# Side-chain swaps in a nanobody against a MutS-like domain

Target sequence: MSKLYQTYAALKMQDSSYLYLFKSGIFYIFLDEDAKLISSTFNLKLTNLNSLVVKCGFPVSQIEKYTNLLNIAHLPFKIIDVADNSLYSPKDFILNKQIKDFLEKLSSVNAYDLSISSAYDFIDKIAKESKLLLGDYEKNGK

Starting nanobody: DVQLQESGGGLVQAGGSLRLSCAASGSIESLKLAGWWRQAPGKEREFVARIFRDGDTLLADSVKGRFTISIDSAENTLALQMNRLKPEDTAVYYCFALKGKLYWGQGTQVTVSS

The predicted pose of the binder on its target:
């Protein structure tokens, strides 16, 4: 029995009211009963994970499309990032990605490569972006 | 290429009822999933109800027990029966359908006076 399916089965036993979307490499995939529902609803092909378990999914580049479809259809879901084995709400997943992207952007800056005006503009931009991220963090965190 | 057209909106007093219909250009039973969203002035869109082709339904908590969603095969429409209407139900109601692609109607105004 695959590790991925064991995680899926445990999550469904804990709370079957959610669909569970696994980010695995460059794909997002649904498994088993979730895969069957999503395949029939969004016309995604079912394929085999193994001889007993089906899957369907889409490339990471299509996450905005399918997140929108899931929201419009009012199909609540959670995201599991296989790389860090963490379970996210869709809001938390997006926020974590935005924070990581912000920190990576900031960590790549060499201040001595900027003119005074460019440094001033950069500080203004990061101040505005960090305010937005902090606001989102407080909404997600309570 | 599905075209959706809402009808049945209007003005009604609180406590009253309305029935919205959404006509589809093709067979309504060929749709995998259909439903309703609403948007009040100055507010974000809000989920109201959806129905799968197999009849499985879900309604938002704010309308449970008051609204019913159904497919009327004889009239080839998606219907939303709205009972015991409240002023907070005032909104433009949009039907949607999913058949490979997402399709939206143009919206119909529902106004509930106190």
């Amino acid at each position: 029995m695959s590790k991925l399916y064991q995680t899926y089965a445990a999550l469904k036993m804990q709370d079957s009211s959610y669909l569970y979307l696994f980010k695995s490499g460059i794909f997002y995939i649904f498994l088993d009963e979730d895969a069957k529902l999503i395949s029939s609803t969004f016309n995604l092909k079912l394929t085999n994970l193994n001889s007993l378990v089906v899957k369907c999914g889409f490339p990471v580049s299509q996450i905005e499309k399918y997140t929108n479809l899931l929201n419009i259809a009012h199909l609540p879901f959670k995201i599991i990032d296989v790389a860090d084995n963490s379970l996210y709400s869709p809001k938390d997943f997006i926020l974590n990605k935005q924070i990581k992207d912000f920190l990576e952007k900031l960590s790549s800056v060499n201040a001595y490569d900027l003119s005074i005006s460019s440094a001033y503009d950069f500080i203004d931009k990061i101040a505005k972006e960090s305010k937005l991220l902090l606001g989102d963090y407080e909404k997600n965190g309570k | 290429d599905v075209q959706l057209q809402e009808s049945g909106g209007g003005l009604v007093q609180a406590g009253g009822s309305l029935r919205l219909s959404c006509a589809a250009s093709g067979s309504i039973e060929s749709l995998k999933l259909a439903g309703w969203w609403r948007q009040a002035p100055g507010k974000e869109r809000e989920f109201v109800a959806r129905i799968f082709r197999d009849g499985d339904t879900l309604l938002a908590d704010s309308v449970k027990g008051r609204f019913t969603i159904s497919i009327d095969s004889a009239e080839n429409t998606l219907a939303l029966q709205m009972n015991r209407l409240k002023p907070e139900d005032t909104a433009v109601y949009y039907c949607f359908a999913l058949k490979g692609k997402l399709y939206w109607g143009q919206g119909t105004q529902v106004t509930v006076s106190s």

The target was a DNA mismatch repair protein MutS-like N-terminal domain-containing protein from an unclassified Clostridium, possibly one domain of it. Residues are numbered sequentially along each chain, not by an antibody scheme. All structures and outcomes were computed predictions of binding, not measurements.

## The site

The site mainly comprised two largely helical stretches of the target, Leu37 to Asn43 and Lys65 to Leu75. In the starting nanobody, Lys32 and Leu33 of CDR1 and Phe52 of CDR2 lay against the first stretch. In CDR3, Leu98 met target Thr41 and Phe42, while Phe96 and Leu102 joined framework Trp37 and Trp104 around target Ile72. Binder Trp37 and Arg50 hydrogen-bonded to the target backbone.

## The CDR loops around target Thr41 and Ala73

Trial 1 swapped binder leucine 33 to aspartate and phenylalanine 96 to alanine, and ranked far worse. Leu33 had rested on target Thr41 and Ala73, and Phe96 on target Ile72 and Ala73. The variant had no reliable pose. Burying a charge or removing an aromatic ring could each have been responsible.

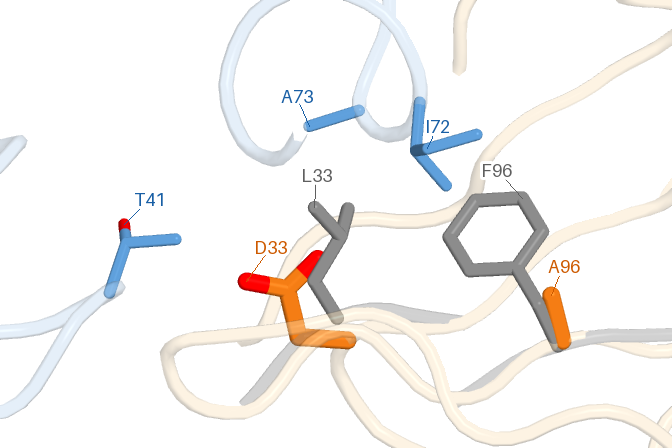
Leucine 33 to aspartate and phenylalanine 96 to alanine on the earlier pose, with old side chains gray, new ones orange, and target Thr41, Ile72 and Ala73 blue. Each close-up shows one of several predicted models, with close polar atoms joined by dashes; the text goes by what most predictions agree on, which may be fewer bonds.

Trial 2 swapped glycine 100 to serine and leucine 102 to alanine in CDR3; it ranked better and became the working design. Gly100 had only grazed target Asn43, whereas Ser100 made a backbone hydrogen bond with target Lys65. Ala102 gave up most of leucine's packing against target Leu69 and Ile72. Binder Leu98 traded target Phe42 for Ala73, and binder Phe52 lost target Leu75. The loop may have settled more comfortably, but neither swap could be credited alone.

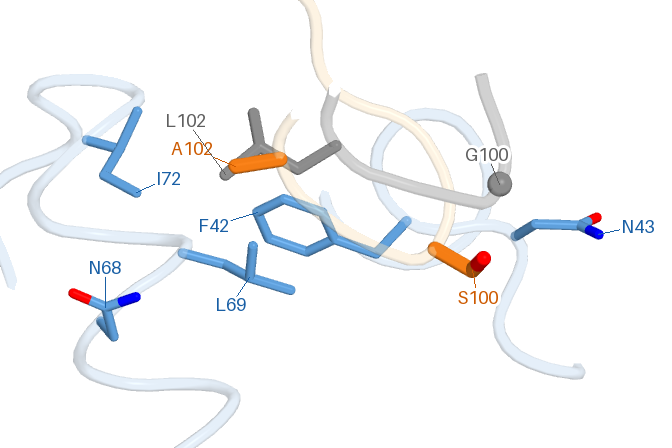
Glycine 100 to serine and leucine 102 to alanine, with target Phe42, Asn43, Leu69 and Ile72.

In trial 3, leucine 98 to threonine was strongly disfavored by the calculation. Leu98 had lain against target Ala73, and the variant could not be placed with confidence. Shorter, more polar threonine probably covered this nonpolar patch poorly.

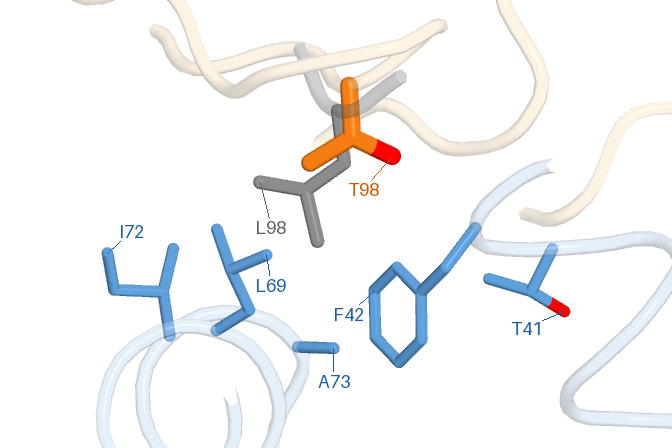
Leucine 98 to threonine on the earlier pose, near target Phe42, Ile72 and Ala73.

Trial 4 combined leucine 33 to phenylalanine with phenylalanine 52 to valine and ranked far worse. Leu33 had contacted target Thr41 and Ala73, and Phe52 target Leu37 and Thr41. No dependable pose remained, perhaps through crowding at 33, a gap at 52, or both.

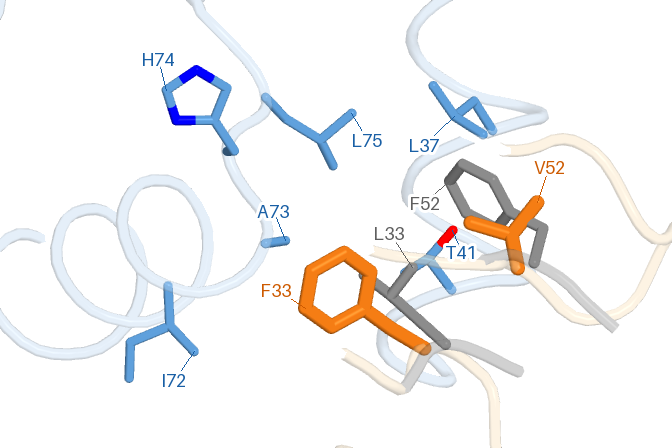
Leucine 33 to phenylalanine and phenylalanine 52 to valine on the earlier pose, near target Leu37, Thr41 and Ala73.

In trial 5, lysine 99 to asparagine in CDR3 was favored by the calculation and carried forward. Lys99 had brushed target Thr41 and Phe42; Asn99 also brushed target Asn43 and Leu69. Its neighbor Leu98 regained packing against target Phe42, so the benefit of the shorter, neutral side chain may have been indirect.

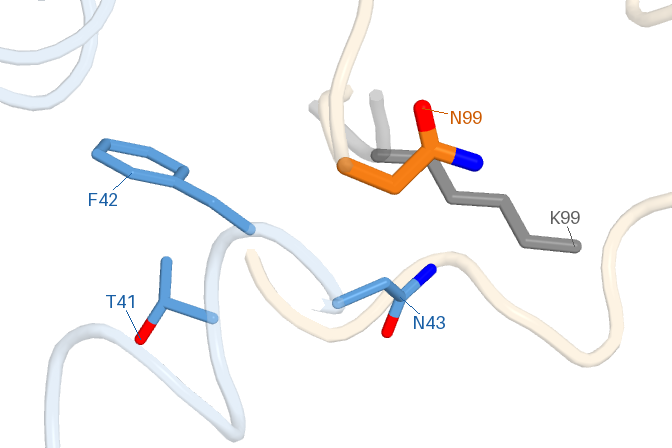
Lysine 99 to asparagine, with target Thr41, Phe42 and Asn43.

## Binder Arg50 and the CDR3 loop

Trial 6 swapped arginine 50 to tyrosine in CDR2 and leucine 98 to lysine, and ranked far worse. Arg50 had hydrogen-bonded to the backbone of target Ala73, while Leu98 had nestled among target Phe42, Ile72 and Ala73. The nanobody took a different pose, with Tyr50 skimming target Asp113 and Leu114 and Lys98 hydrogen-bonding to the backbone of target Ser108. A lost bond and a charge facing nonpolar residues could both have disfavored the original site.

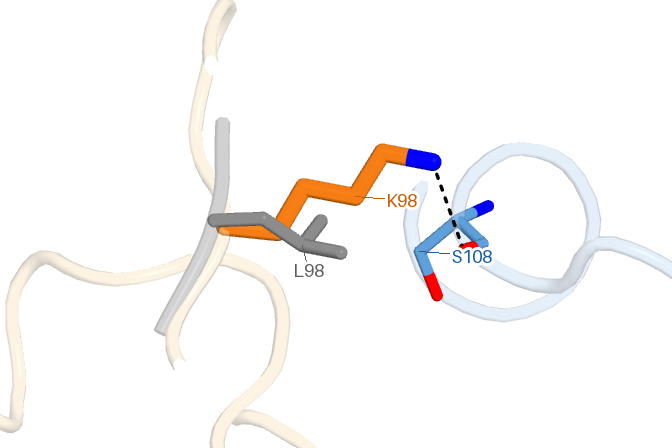
Leucine 98 to lysine near target Ser108, with the old binder laid onto the new pose.

Trial 7 paired arginine 50 to tyrosine with leucine 98 to valine and also ranked far worse. The same contacts were at stake, but no credible pose emerged. Valine is nonpolar yet may have lacked leucine's reach; its effect was not separable from tyrosine's.

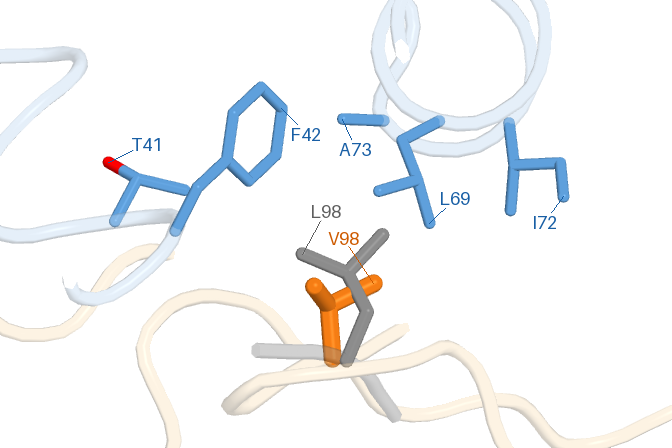
Leucine 98 to valine on the earlier pose, near target Phe42, Ile72 and Ala73.

In trial 8, lysine 101 to glutamate left the ranking about the same and was not kept. A glancing contact with target Leu69 gave way to a salt bridge with target Lys65. Such a pair, if exposed to water, may gain little over separately hydrated charges.

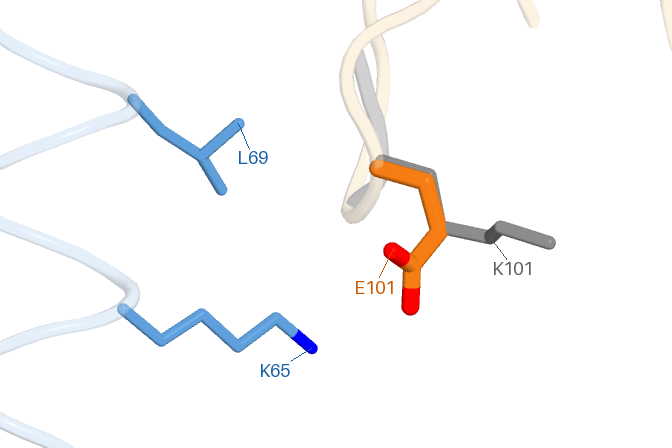
Lysine 101 to glutamate, with target Lys65 and Leu69.

Trial 9, leucine 98 to phenylalanine, was strongly disfavored. Leucine's fit among target Phe42, Ile72 and Ala73 gave way to an uncertain placement. The rigid ring was probably too bulky, suggesting that nonpolar character alone was insufficient.

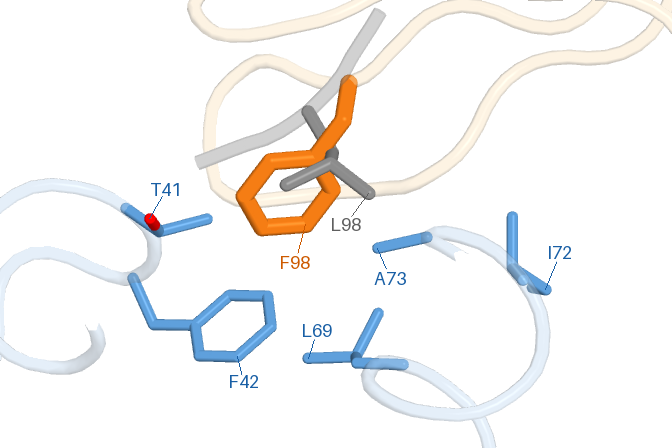
Leucine 98 to phenylalanine, with target Phe42, Ile72 and Ala73.

Trial 10 swapped serine 30 to threonine in CDR1 and serine 100 to isoleucine, and ranked worse. Position 30 lost a faint contact with target Asn43. Ser100 by now only skimmed target Phe42, Lys65 and Leu69, as did Ile100. These contacts did not explain the decline.

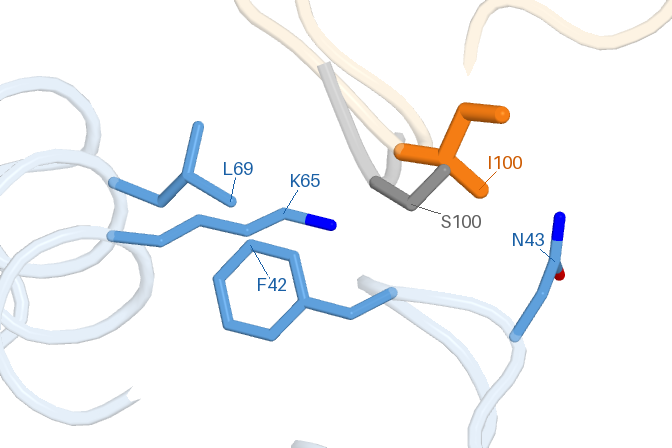
Serine 100 to isoleucine, with target Phe42, Lys65 and Leu69.

In trial 11, phenylalanine 52 to leucine with leucine 98 to phenylalanine ranked far worse. Phe52 had covered target Leu37 and Thr41, and Leu98 its nonpolar patch; the variant found no convincing pose. Phe98 alone had already been as disruptive, so little could be inferred about Leu52.

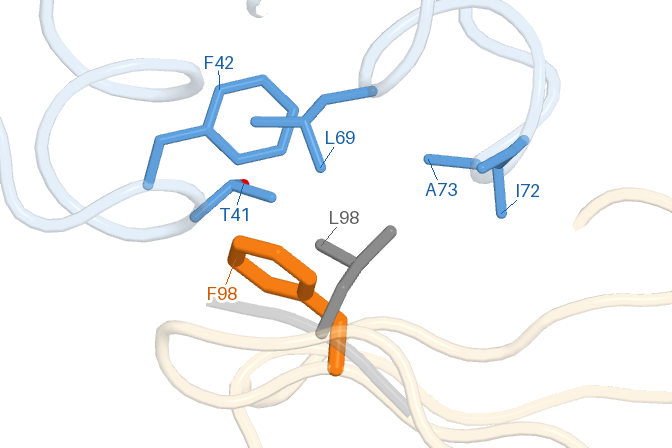
Leucine 98 to phenylalanine, with target Thr41, Phe42, Ile72 and Ala73.

Trial 12 combined arginine 50 to lysine with asparagine 99 to aspartate, and the calculation strongly disfavored it. Lys50 kept the hydrogen bond to the backbone of target Ala73 and added one to that of His74. Asp99 lost asparagine's light contacts with target Asn43 and Leu69. Binder Lys32 replaced Leu33 against target Thr41, and binder Ala102 settled onto target Ile72. The contacts did not readily explain so large a drop, and either swap could have caused it.

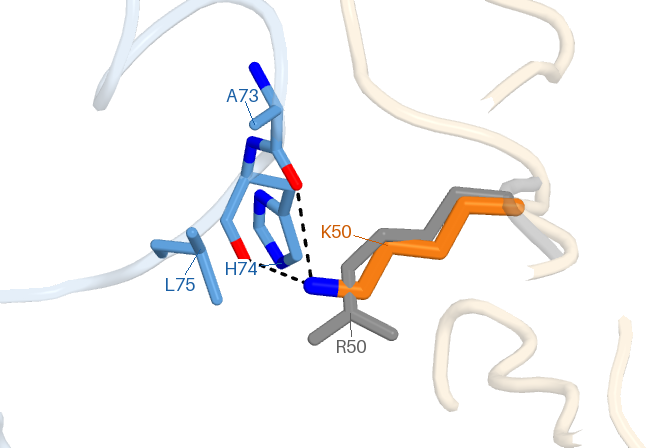
Arginine 50 to lysine, with target Ala73, His74 and Leu75.

## CDR3 beside target Leu69 and Ile72

Trial 13, alanine 102 to valine, ranked level with the working design and was not adopted. Alanine had only grazed target Leu69 and Ile72, whereas valine pressed against Ile72. Extra nonpolar contact here apparently added little.

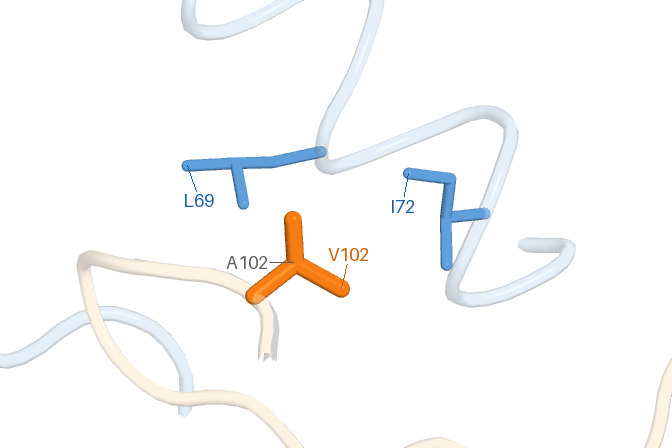
Alanine 102 to valine, with target Leu69 and Ile72.

In trial 14, leucine 98 to serine ranked far worse. The variant had no reliable pose, probably because small, polar serine could not span target Phe42, Ile72 and Ala73 as leucine had.

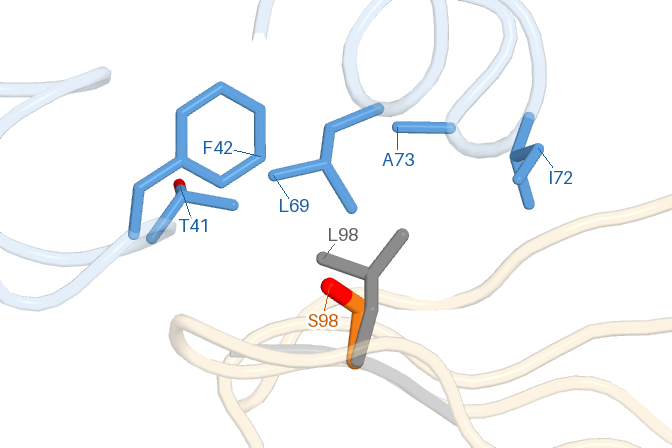
Leucine 98 to serine on the earlier pose, near target Phe42, Ile72 and Ala73.

Trial 15 swapped alanine 102 to tryptophan and was strongly disfavored. Alanine's light contact with target Leu69 and Ile72 gave way to an uncertain placement. Since valine and leucine had both been accommodated, the indole ring likely exceeded the available room.

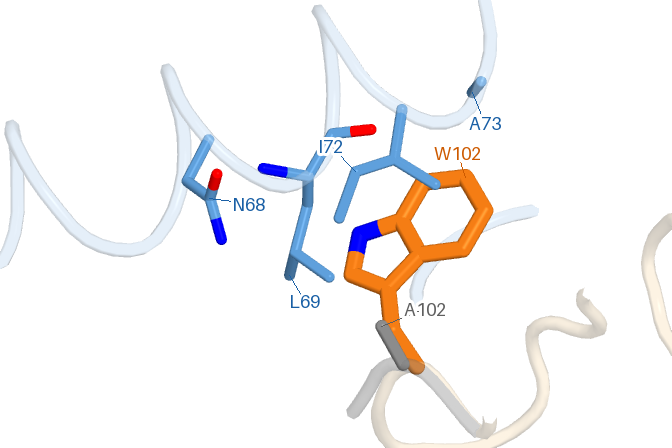
Alanine 102 to tryptophan on the earlier pose, near target Asn68, Leu69 and Ile72.

In trial 16, leucine 98 to methionine ranked about the same, and the working design stood. Met98 retained packing against target Phe42, Ile72 and Ala73 and added Leu69. Binder Lys32 hydrogen-bonded to the backbone of target Ser40 and replaced binder Leu33 against target Thr41. Flexible, nonpolar and close to leucine in size, methionine plausibly filled the same space.

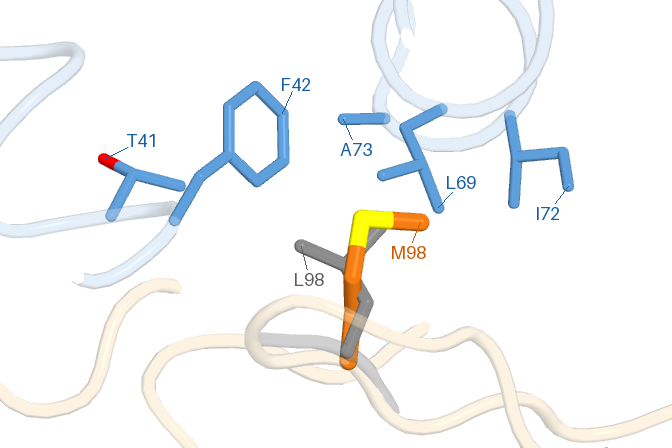
Leucine 98 to methionine, with target Phe42, Leu69, Ile72 and Ala73.

## The whole interface

The best design came from trial 5 and carried lysine 99 to asparagine, glycine 100 to serine and leucine 102 to alanine. It ranked far better than the start, and its interface was predicted with moderate confidence.

Final nanobody: DVQLQESGGGLVQAGGSLRLSCAASGSIESLKLAGWWRQAPGKEREFVARIFRDGDTLLADSVKGRFTISIDSAENTLALQMNRLKPEDTAVYYCFALNSKAYWGQGTQVTVSS

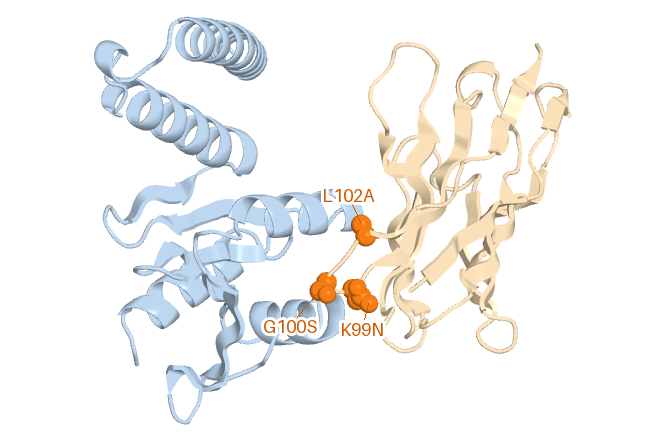
The final complex, with the target pale blue, the binder pale orange and side chains that differ from the start as orange spheres.

The predictions favored a closely fitted nonpolar surface supported by hydrogen bonds to the target backbone. Binder Trp37, Phe96 and Trp104 surrounded target Ile72, and binder Phe47 met target His74. Binder Leu33 covered target Thr41 and Ala73, and binder Phe52 covered target Leu37 and Thr41. Binder Trp37 and Arg50 supplied the hydrogen bonds. Swaps at binder positions 33, 50, 52 and 96 were disfavored, though only tested in pairs; positions 37, 47 and 104 were never varied.

The clearest preference was for a medium-sized, nonpolar side chain, leucine or methionine, at binder position 98. Nearby, the calculation favored asparagine at 99 and serine at 100 together with alanine at 102. It tolerated valine at 102 and either lysine or glutamate at 101. The predictions argued against small polar residues at 98, bulky rings at 98 or 102, and assuming that an added salt bridge or hydrogen bond would improve a design.